# Designing a minibinder against a viral thymidylate kinase

A methionine stands out on one helix of Betabaculovirus thymidylate kinase, offering a flexible, nonpolar side chain beside neighboring tyrosines. This patch is part of the site for our 63-residue, three-helix minibinder. All structures and binding effects here are computed, with no experimental measurements behind them.

Target sequence: MIIKMFFALDGVACTTKTTILKKLHKDNISQFRVHRVDFKEISDKLKLGADPALDSMLFIAYRSTYQVNKNYKNVFDREPVAGLLYRLIFLNSDEKTIEKYCTYIKMMKINRGWKSIILLPIDGQEDIVVNMMLLRNNGIDWLDPEYVRRQTKVYKIWARVMNYDVVYIDFTKNITEQQDFIITKLINLCLE

Starting binder: MTVEEVVEKLAEKLKDYLSDENKERFKELVYAALKKQVDKLGEEYDLKEVLDEIEEIIDYFQN

Here is the predicted structure of the unmutated complex.
């Protein structure tokens, strides 16, 4: 049996993933479907909060059972395992620990058949990302450059463990051009 | 080892946090997710290794 491939755009918060995915879908409606993931909505549906390990397991299990129309290329906002990655971010795990648990996640093969592009901000632009989180005003972001650095650290290691492509977003340059490049890269990834 | 056995072991490990309602939800979702992987990967998906790794992740995350 041929393994069905799944595709995701993942990475640090406020790297414009939602905008990129909306544009991908709008411009390619005959070939692509995009699946937004709303952690708050899933958390409310599953009554999360009792225990962080249980929460992570329920989140992944829920995400892993998504039904898709296999006649389309299906691109997701984040992989199912993002919940585990965010727990590592929250715990402020060191690089050795992050690599250990990313390796366990890979060995469980729940990401077999997934390919992702990982978006990271250019090093040194953490304050810009914080300002974008402030302007987004979703009430749940920790408005501190440290939160951006923790996310970058975890996602760099995850991308390395999985051999995923990394695209750095330079917020001082034309964002639309960078988004269009990422869209082209996603299309090429899905067509390989 | 069967998907059912893995689901039961994980439910037992997390039993102190599972309400009656969430226990069945947990089992149903985890079963479906693991079954999907077994169907996709067959013998390559070693359920014993997966269980061991998930249990170690749970232990760390509960810090």
């Amino acid at each position: 049996m041929i393994i069905k491939m799944f595709f995701a755009l993942d990475g640090v918060a406020c790297t414009t993933k939602t905008t990129i995915l909306k544009k991908l879908h709008k411009d390619n409606i005959s070939q692509f479907r995009v699946h937004r993931v709303d952690f708050k909505e899933i958390s409310d549906k599953l009554k999360l909060g009792a225990d962080p390990a249980l929460d992570s397991m329920l989140f992944i299990a829920y995400r892993s059972t998504y039904q898709v129309n296999k006649n389309y290329k299906n691109v997701f906002d984040r992989e199912p395992v993002a919940g585990l990655l965010y727990r590592l971010i929250f715990l402020n795990s060191d690089e050795k620990t992050i690599e250990k648990y990313c390796t366990y996640i890979k060995m469980m093969k729940i990401n077999r058949g997934w390919k992702s592009i990982i978006l990271l901000p250019i090093d040194g632009q953490e304050d810009i990302v914080v300002n974008m989180m402030l302007l987004r005003n979703n009430g749940i972001d920790w408005l501190d450059p440290e939160y951006v650095r923790r996310q970058t650290k975890v996602y760099k290691i995850w991308a390395r463990v999985m051999n995923y492509d990394v695209v750095y977003i330079d917020f001082t340059k034309n964002i639309t051009e960078q988004q269009d490049f990422i869209i082209t890269k996603l299309i090429n990834l899905c067509l390989e | 080892m069967t998907v059912e056995e893995v689901v039961e072991k994980l439910a037992e490990k997390l039993k102190d946090y599972l309400s009656d309602e969430n226990k069945e939800r947990f089992k149903e979702l985890v079963y479906a997710a693991l079954k999907k992987q077994v169907d996709k990967l067959g013998e390559e998906y070693d359920l014993k290794e997966v269980l061991d790794e998930i249990e170690e992740i749970i232990d760390y995350f509960q810090n």

That methionine is the target's Met108. We compare each design with the parent sequence, meaning the best binder so far.

## Design 1: leucine 10 to methionine, lysine 36 to histidine, tyrosine 45 to isoleucine, tyrosine 60 to phenylalanine

This variant is predicted to be a far weaker binder than the parent sequence. In the parent, Leu10 grazes target Met57, while Lys36, Tyr45 and Tyr60 hydrogen-bond to the target's Ser64 backbone, Met108 backbone and Ser93, respectively. Losing such bonds could be costly, but the variant has no reliable bound structure, and we cannot single out a swap. None is kept.

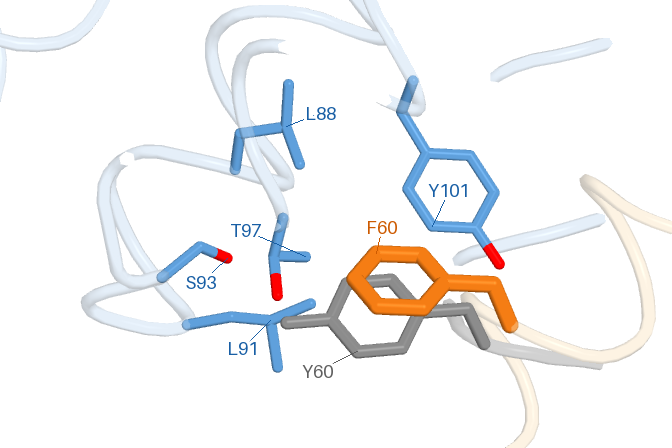
Tyrosine 60 to phenylalanine, with the old side chain gray, the new one orange, and target residues including Leu88, Ser93 and Tyr101 blue. Dashes in these pictures mark polar contacts in a single prediction; the text goes by what most predictions agree on, which may be fewer bonds.

## Design 2: leucine 29 to valine, isoleucine 58 to valine, tyrosine 60 to isoleucine, phenylalanine 61 to serine

Together, these swaps are expected to be highly detrimental to binding, so the parent stays. Its Leu29 rests against target Tyr62, and its Ile58 against target Ala53. Its Tyr60 and Phe61 rings cover a largely hydrophobic target surface that includes Leu84, Leu88 and Leu91. Every replacement is smaller, suggesting lost packing, although the variant cannot be placed with confidence.

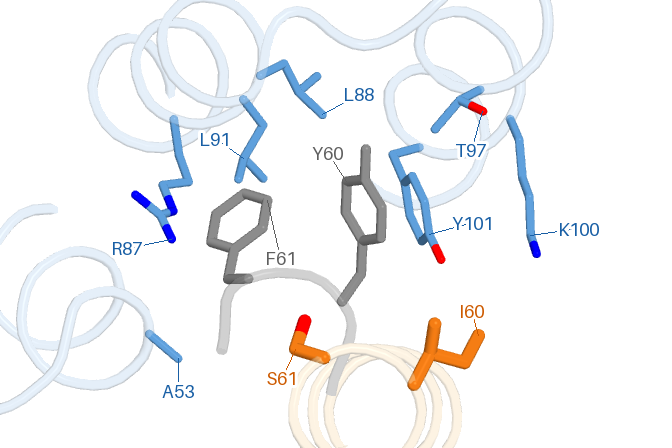
Phenylalanine 61 to serine and tyrosine 60 to isoleucine, overlaid on the parent's pose near target Arg87, Leu88 and Tyr101.

## Design 3: aspartate 39 to tyrosine

If we change aspartate 39 to tyrosine, the binder is predicted to bind much less strongly. Binder Asp39, in helix 2, has no persistent contact with the target, and the variant yields no dependable pose. The contacts do not explain this result. We keep aspartate.

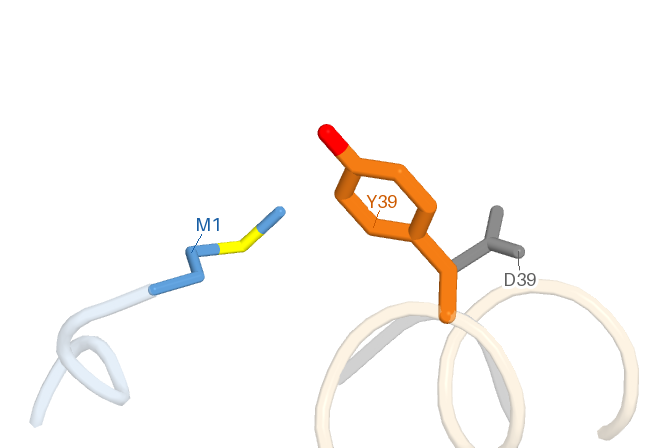
Aspartate 39 to tyrosine, overlaid on the parent's pose with target Met1.

## Design 4: tyrosine 45 to tryptophan

With tryptophan installed, the binder is expected to prove far inferior. Binder Tyr45, in the loop before helix 3, hydrogen-bonds to the target's Met108 backbone and leans on its Lys109. The variant's placement is uncertain, but the larger double ring may not fit here. Tyrosine stays.

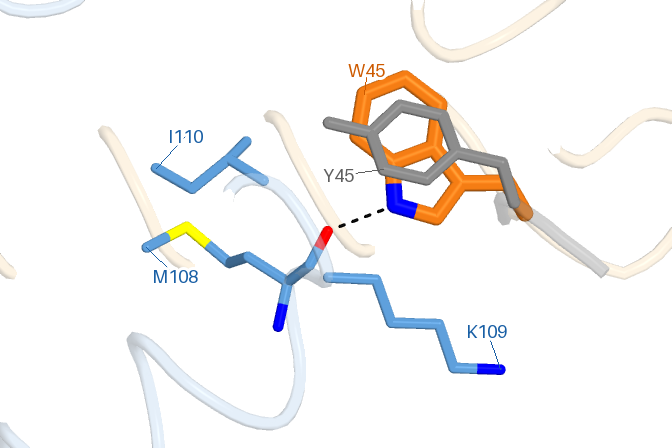
Tyrosine 45 to tryptophan beside target Met108, Lys109 and Ile110.

## Design 5: isoleucine 57 to tryptophan

The binder carrying tryptophan 57 underperforms the parent sequence in predicted binding. From helix 3, binder Ile57 nestles among target Tyr101, Tyr104 and Met108. Tryptophan is also hydrophobic, so excess bulk is a plausible cause, though we have no trustworthy pose to check. We retain isoleucine.

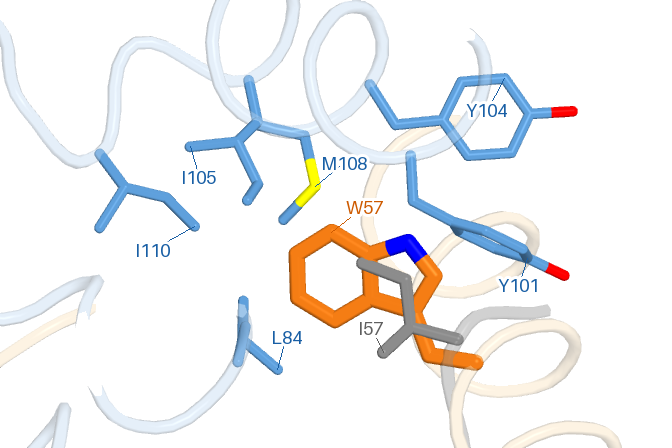
Isoleucine 57 to tryptophan among target Tyr101, Tyr104 and Met108.

## Design 6: tyrosine 17 to serine

The serine 17 variant is predicted to be a stronger binder than the parent sequence. In helix 1, binder Tyr17 lies against the target's loop residues Ala50 and Asp51. Serine gives up Ala50 but stays against Asp51 and adds a hydrogen bond to it. Elsewhere, binder Leu29 gains contact with target Ala61. A small hydrogen-bond donor probably suits the carboxylate better than a bulky ring does. This design becomes the parent.

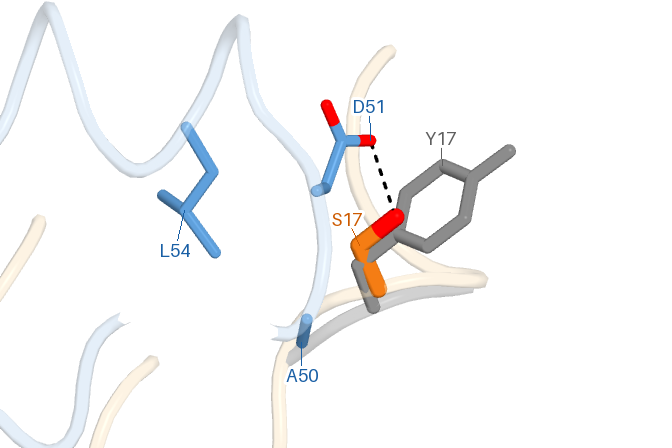
Tyrosine 17 to serine near target Ala50, Asp51 and Leu54.

## Design 7: asparagine 22 to lysine

This swap is computed to be strongly detrimental to binding. Binder Asn22, in helix 2, only brushes target Leu46 and Lys47. Lysine hydrogen-bonds to the Lys47 backbone, and binder Glu44 gains salt bridges to target Lys109 and Arg112. However, binder Arg25 and Leu29 lose their packing on target Leu46 and Ala61, respectively. Those losses, or a positive charge placed near a target lysine, may outweigh the new bonds. We drop the swap.

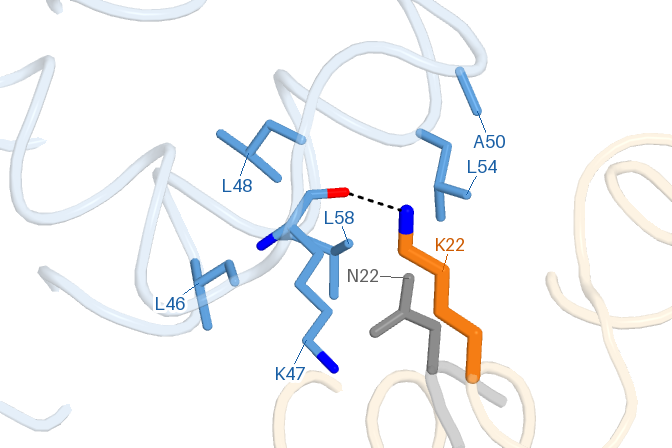
Asparagine 22 to lysine near target Leu46, Lys47 and Leu48.

## Design 8: phenylalanine 61 to tyrosine

Changing phenylalanine 61 to tyrosine is predicted to make binding much weaker. Binder Phe61, in helix 3, sits among target Ala53, Ser56, Leu84, Arg87 and Leu88. Tyrosine adds only a hydroxyl, yet no convincing complex emerges. The pocket may lack room for that group, or strip away its water without supplying a partner. Phenylalanine stays.

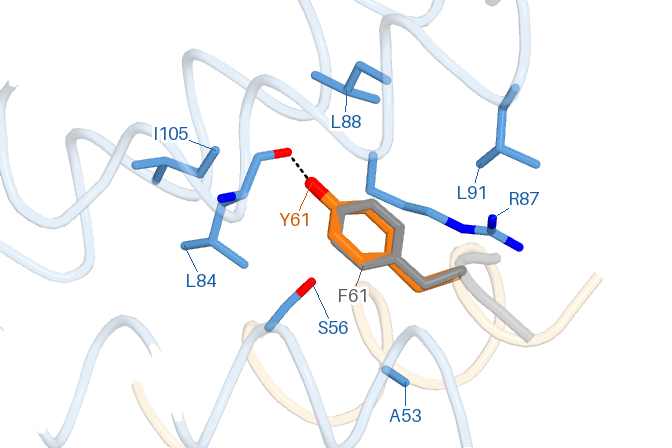
Phenylalanine 61 to tyrosine among target Ala53, Ser56, Leu84, Arg87 and Leu88.

## Design 9: leucine 18 to arginine

With arginine at position 18, the binder is expected to be far inferior. Binder Leu18, in the loop after helix 1, packs against target Leu54. The variant's pose is unresolved, but a charged group is probably a poor partner for that hydrocarbon surface. The parent is unchanged.

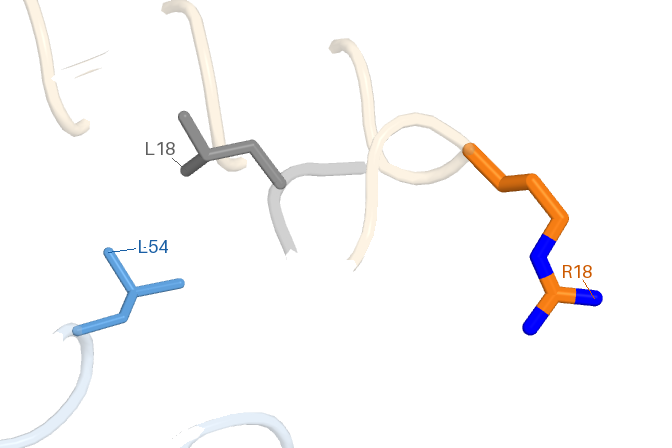
Leucine 18 to arginine, overlaid on the parent's pose beside target Leu54.

## Design 10: glutamate 53 to leucine

The binder carrying leucine 53 outperforms the parent sequence in predicted binding. Binder Glu53, in helix 3, lies against target Tyr104 and Met108 without forming a salt bridge. Leucine keeps those contacts and adds target Met107, so a nonpolar side chain seems to match this patch better.

The wider interface also shifts. Binder Gln37 and Glu44 gain hydrogen bonds to target Lys109, and target Met108 trades contact with binder Val50 for Ile57. Binder Phe26 and Leu29 lose some packing. We carry this design forward.

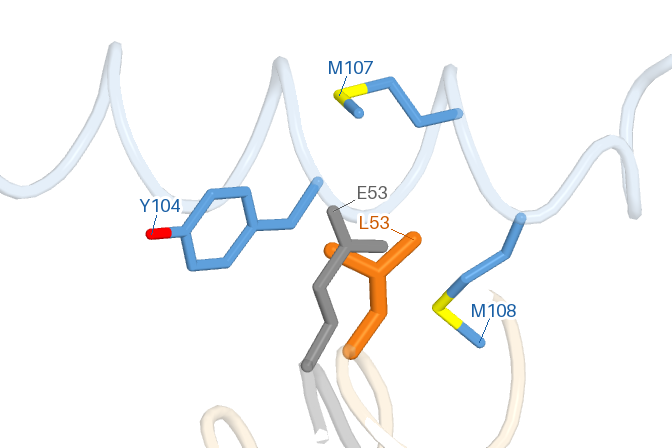
Glutamate 53 to leucine against target Tyr104, Met107 and Met108.

## Design 11: alanine 32 to threonine

The threonine 32 variant is essentially no different from the parent sequence in predicted binding. Binder Ala32, in helix 2, scarcely reaches target Thr65, whereas threonine packs against it. An added contact need not bring an advantage, and we keep alanine.

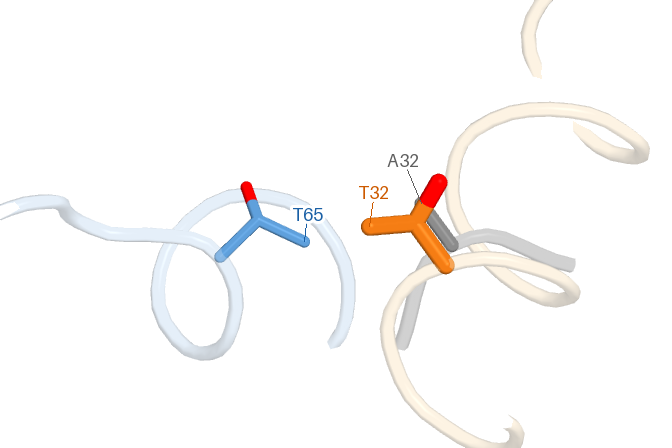
Alanine 32 to threonine beside target Thr65.

## Design 12: leucine 18 to methionine

This swap is expected to be about neutral for binding. Methionine rests on target Leu54 just as leucine does. Taken with the arginine result, this suggests that the position needs nonpolar character but tolerates different shapes. The parent retains leucine.

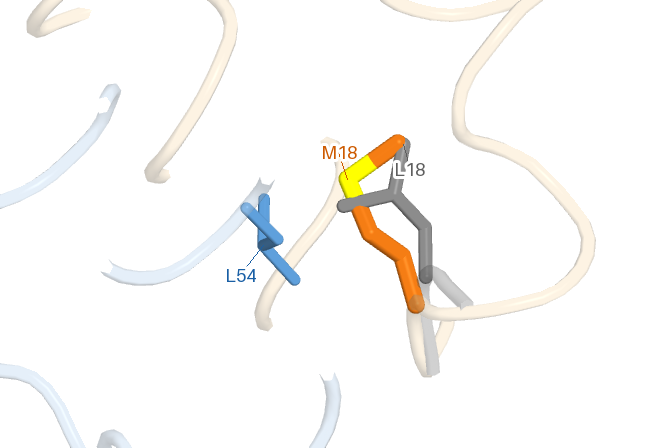
Leucine 18 to methionine beside target Leu54.

## Design 13: leucine 18 to methionine, asparagine 22 to glutamine, tyrosine 45 to phenylalanine, isoleucine 54 to leucine

If we make these swaps together, the binder is predicted to bind more strongly, and it becomes the parent sequence. Binder Met18 keeps the contact with target Leu54. Binder Gln22 hydrogen-bonds to the target's Lys47 backbone, as lysine did, but without a charge. Binder Phe45 gives up the hydrogen bond to target Met108 and lies against target Lys109 and Ile110. The binder's own Leu54 keeps target Met108 and also reaches Met57.

Elsewhere, binder Val50 and Gln62 gain packing, while binder Ile57 loses target Met108 and binder Glu44 loses its backbone hydrogen bond. Methionine 18 is neutral alone, which points toward the other swaps, but we cannot divide the credit.

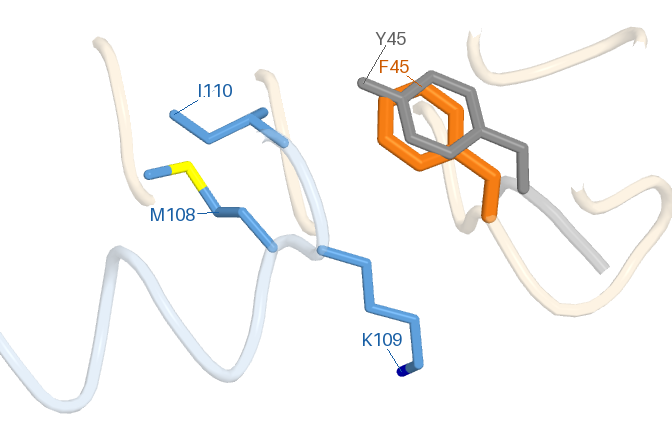
Tyrosine 45 to phenylalanine beside target Met108, Lys109 and Ile110.

## Design 14: glutamate 44 to tryptophan

With tryptophan 44 installed, the binder is expected to prove roughly equivalent. The binder's loop residue Glu44 touches target Lys109 and forms a salt bridge with target Arg112. Tryptophan exchanges these for packing on target Met1. The trade may be even, or neither arrangement may contribute much. Glutamate stays.

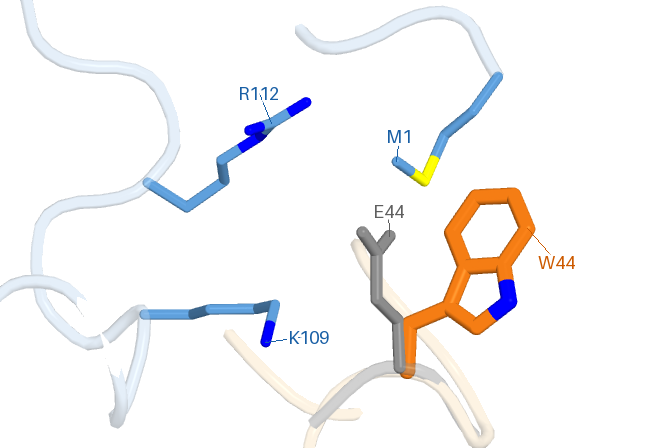
Glutamate 44 to tryptophan with target Met1, Lys109 and Arg112.

## Design 15: glutamine 37 to isoleucine

The binder carrying isoleucine 37 about matches the parent sequence in predicted binding. From helix 2, either side chain contacts target Ile110, but only glutamine hydrogen-bonds to the target's Lys109 backbone. The variant also brings binder Arg25 near the like-charged target Lys45. More hydrophobic packing may offset these costs. We keep glutamine.

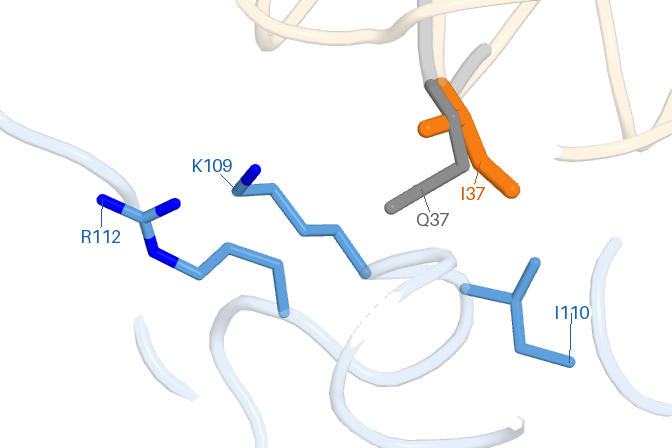
Glutamine 37 to isoleucine near target Lys109, Ile110 and Arg112.

## Design 16: phenylalanine 26 to leucine, alanine 33 to glutamine, glutamine 37 to tryptophan, lysine 40 to tyrosine

This helix 2 variant is predicted to be a weaker binder than the parent sequence. Binder Leu26 keeps target Leu58 but loses target Leu54. Binder Gln33 exchanges packing on target Ala61 for contact with Ser64, including a bond to its backbone. Binder Trp37 and Tyr40 add packing on target Arg112 and Met1, respectively, but forfeit hydrogen bonds to the target backbone at Lys109 and Arg112. Binder Phe45 also loses target Lys109. Any of these losses could contribute, and we keep none of the swaps.

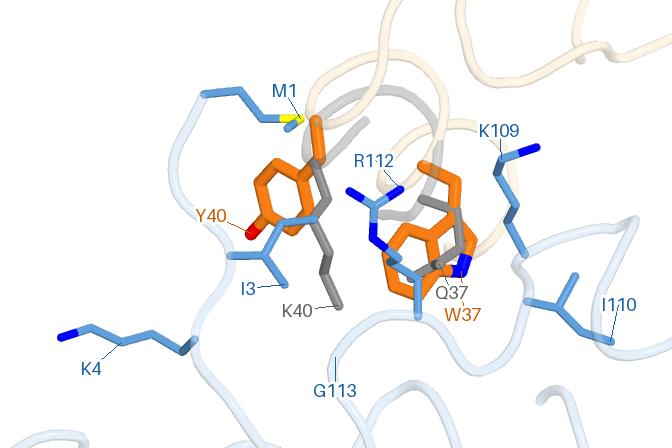
Lysine 40 to tyrosine and glutamine 37 to tryptophan near target Met1, Ile3, Ile110 and Arg112.

## Design 17: glutamate 49 to tyrosine

This swap is computed to be about neutral for binding. Binder Glu49, in helix 3, skims target Met107. Tyrosine packs against that methionine, but binder Leu53 loses it, so one contact may simply replace another. Binder Gln37 gains a hydrogen bond to the target's Arg112 backbone, with no evident net benefit. The parent stands.

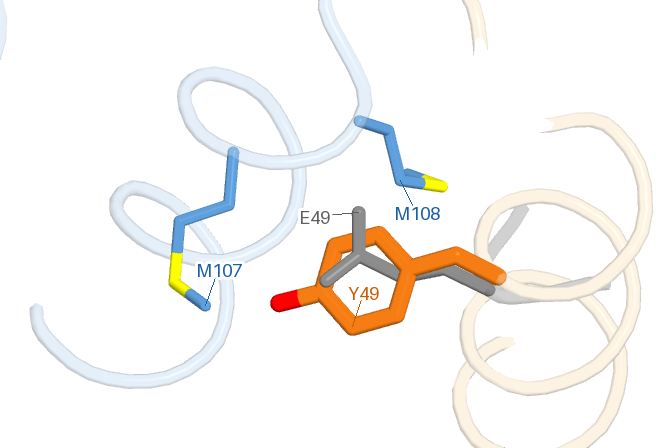
Glutamate 49 to tyrosine near target Met107 and Met108.

## What this target wants from a binder

Design 13 ranks best overall, with predicted binding far better than that of the starting sequence. It carries Ser17, Met18, Gln22, Phe45, Leu53 and Leu54.

Final binder: MTVEEVVEKLAEKLKDSMSDEQKERFKELVYAALKKQVDKLGEEFDLKEVLDLLEEIIDYFQN

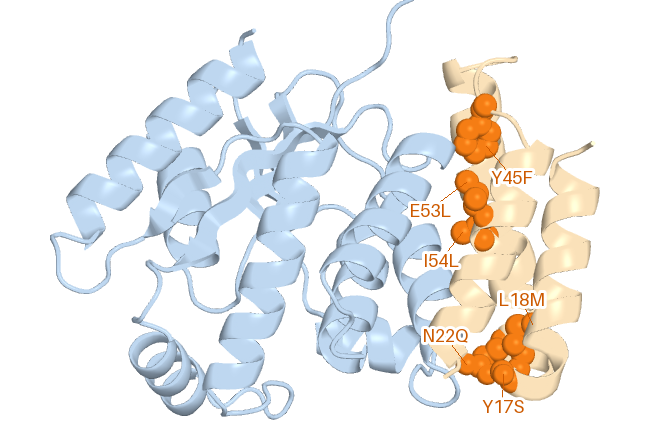
The final complex, with the target pale blue, the binder pale orange, and side chains that differ from the start as orange spheres.

The predictions favor a hydrophobic face on binder helix 3. Aliphatic side chains at 50, 53, 54 and 57 cover the region around target Tyr104 and Met108, while binder Tyr60 and Phe61 lie around target Leu88. Binder position 18 suits leucine or methionine against target Leu54, and position 45 appears to suit a single aromatic ring.

Around this core, the predictions favor uncharged hydrogen-bond donors: serine at binder position 17 for target Asp51 and, less certainly because it is never tested alone, glutamine at 22 for the target's Lys47 backbone. Binder positions 32, 37, 44 and 49 tolerate the single swaps tried, without clear gain.

The predictions disfavor positive charge at binder positions 18 and 22, tryptophan at 45 and 57, and tyrosine at 61 or, for unclear reasons, at 39. Both combinations that alter binder Tyr60 also fare very poorly, so keeping it is the cautious choice.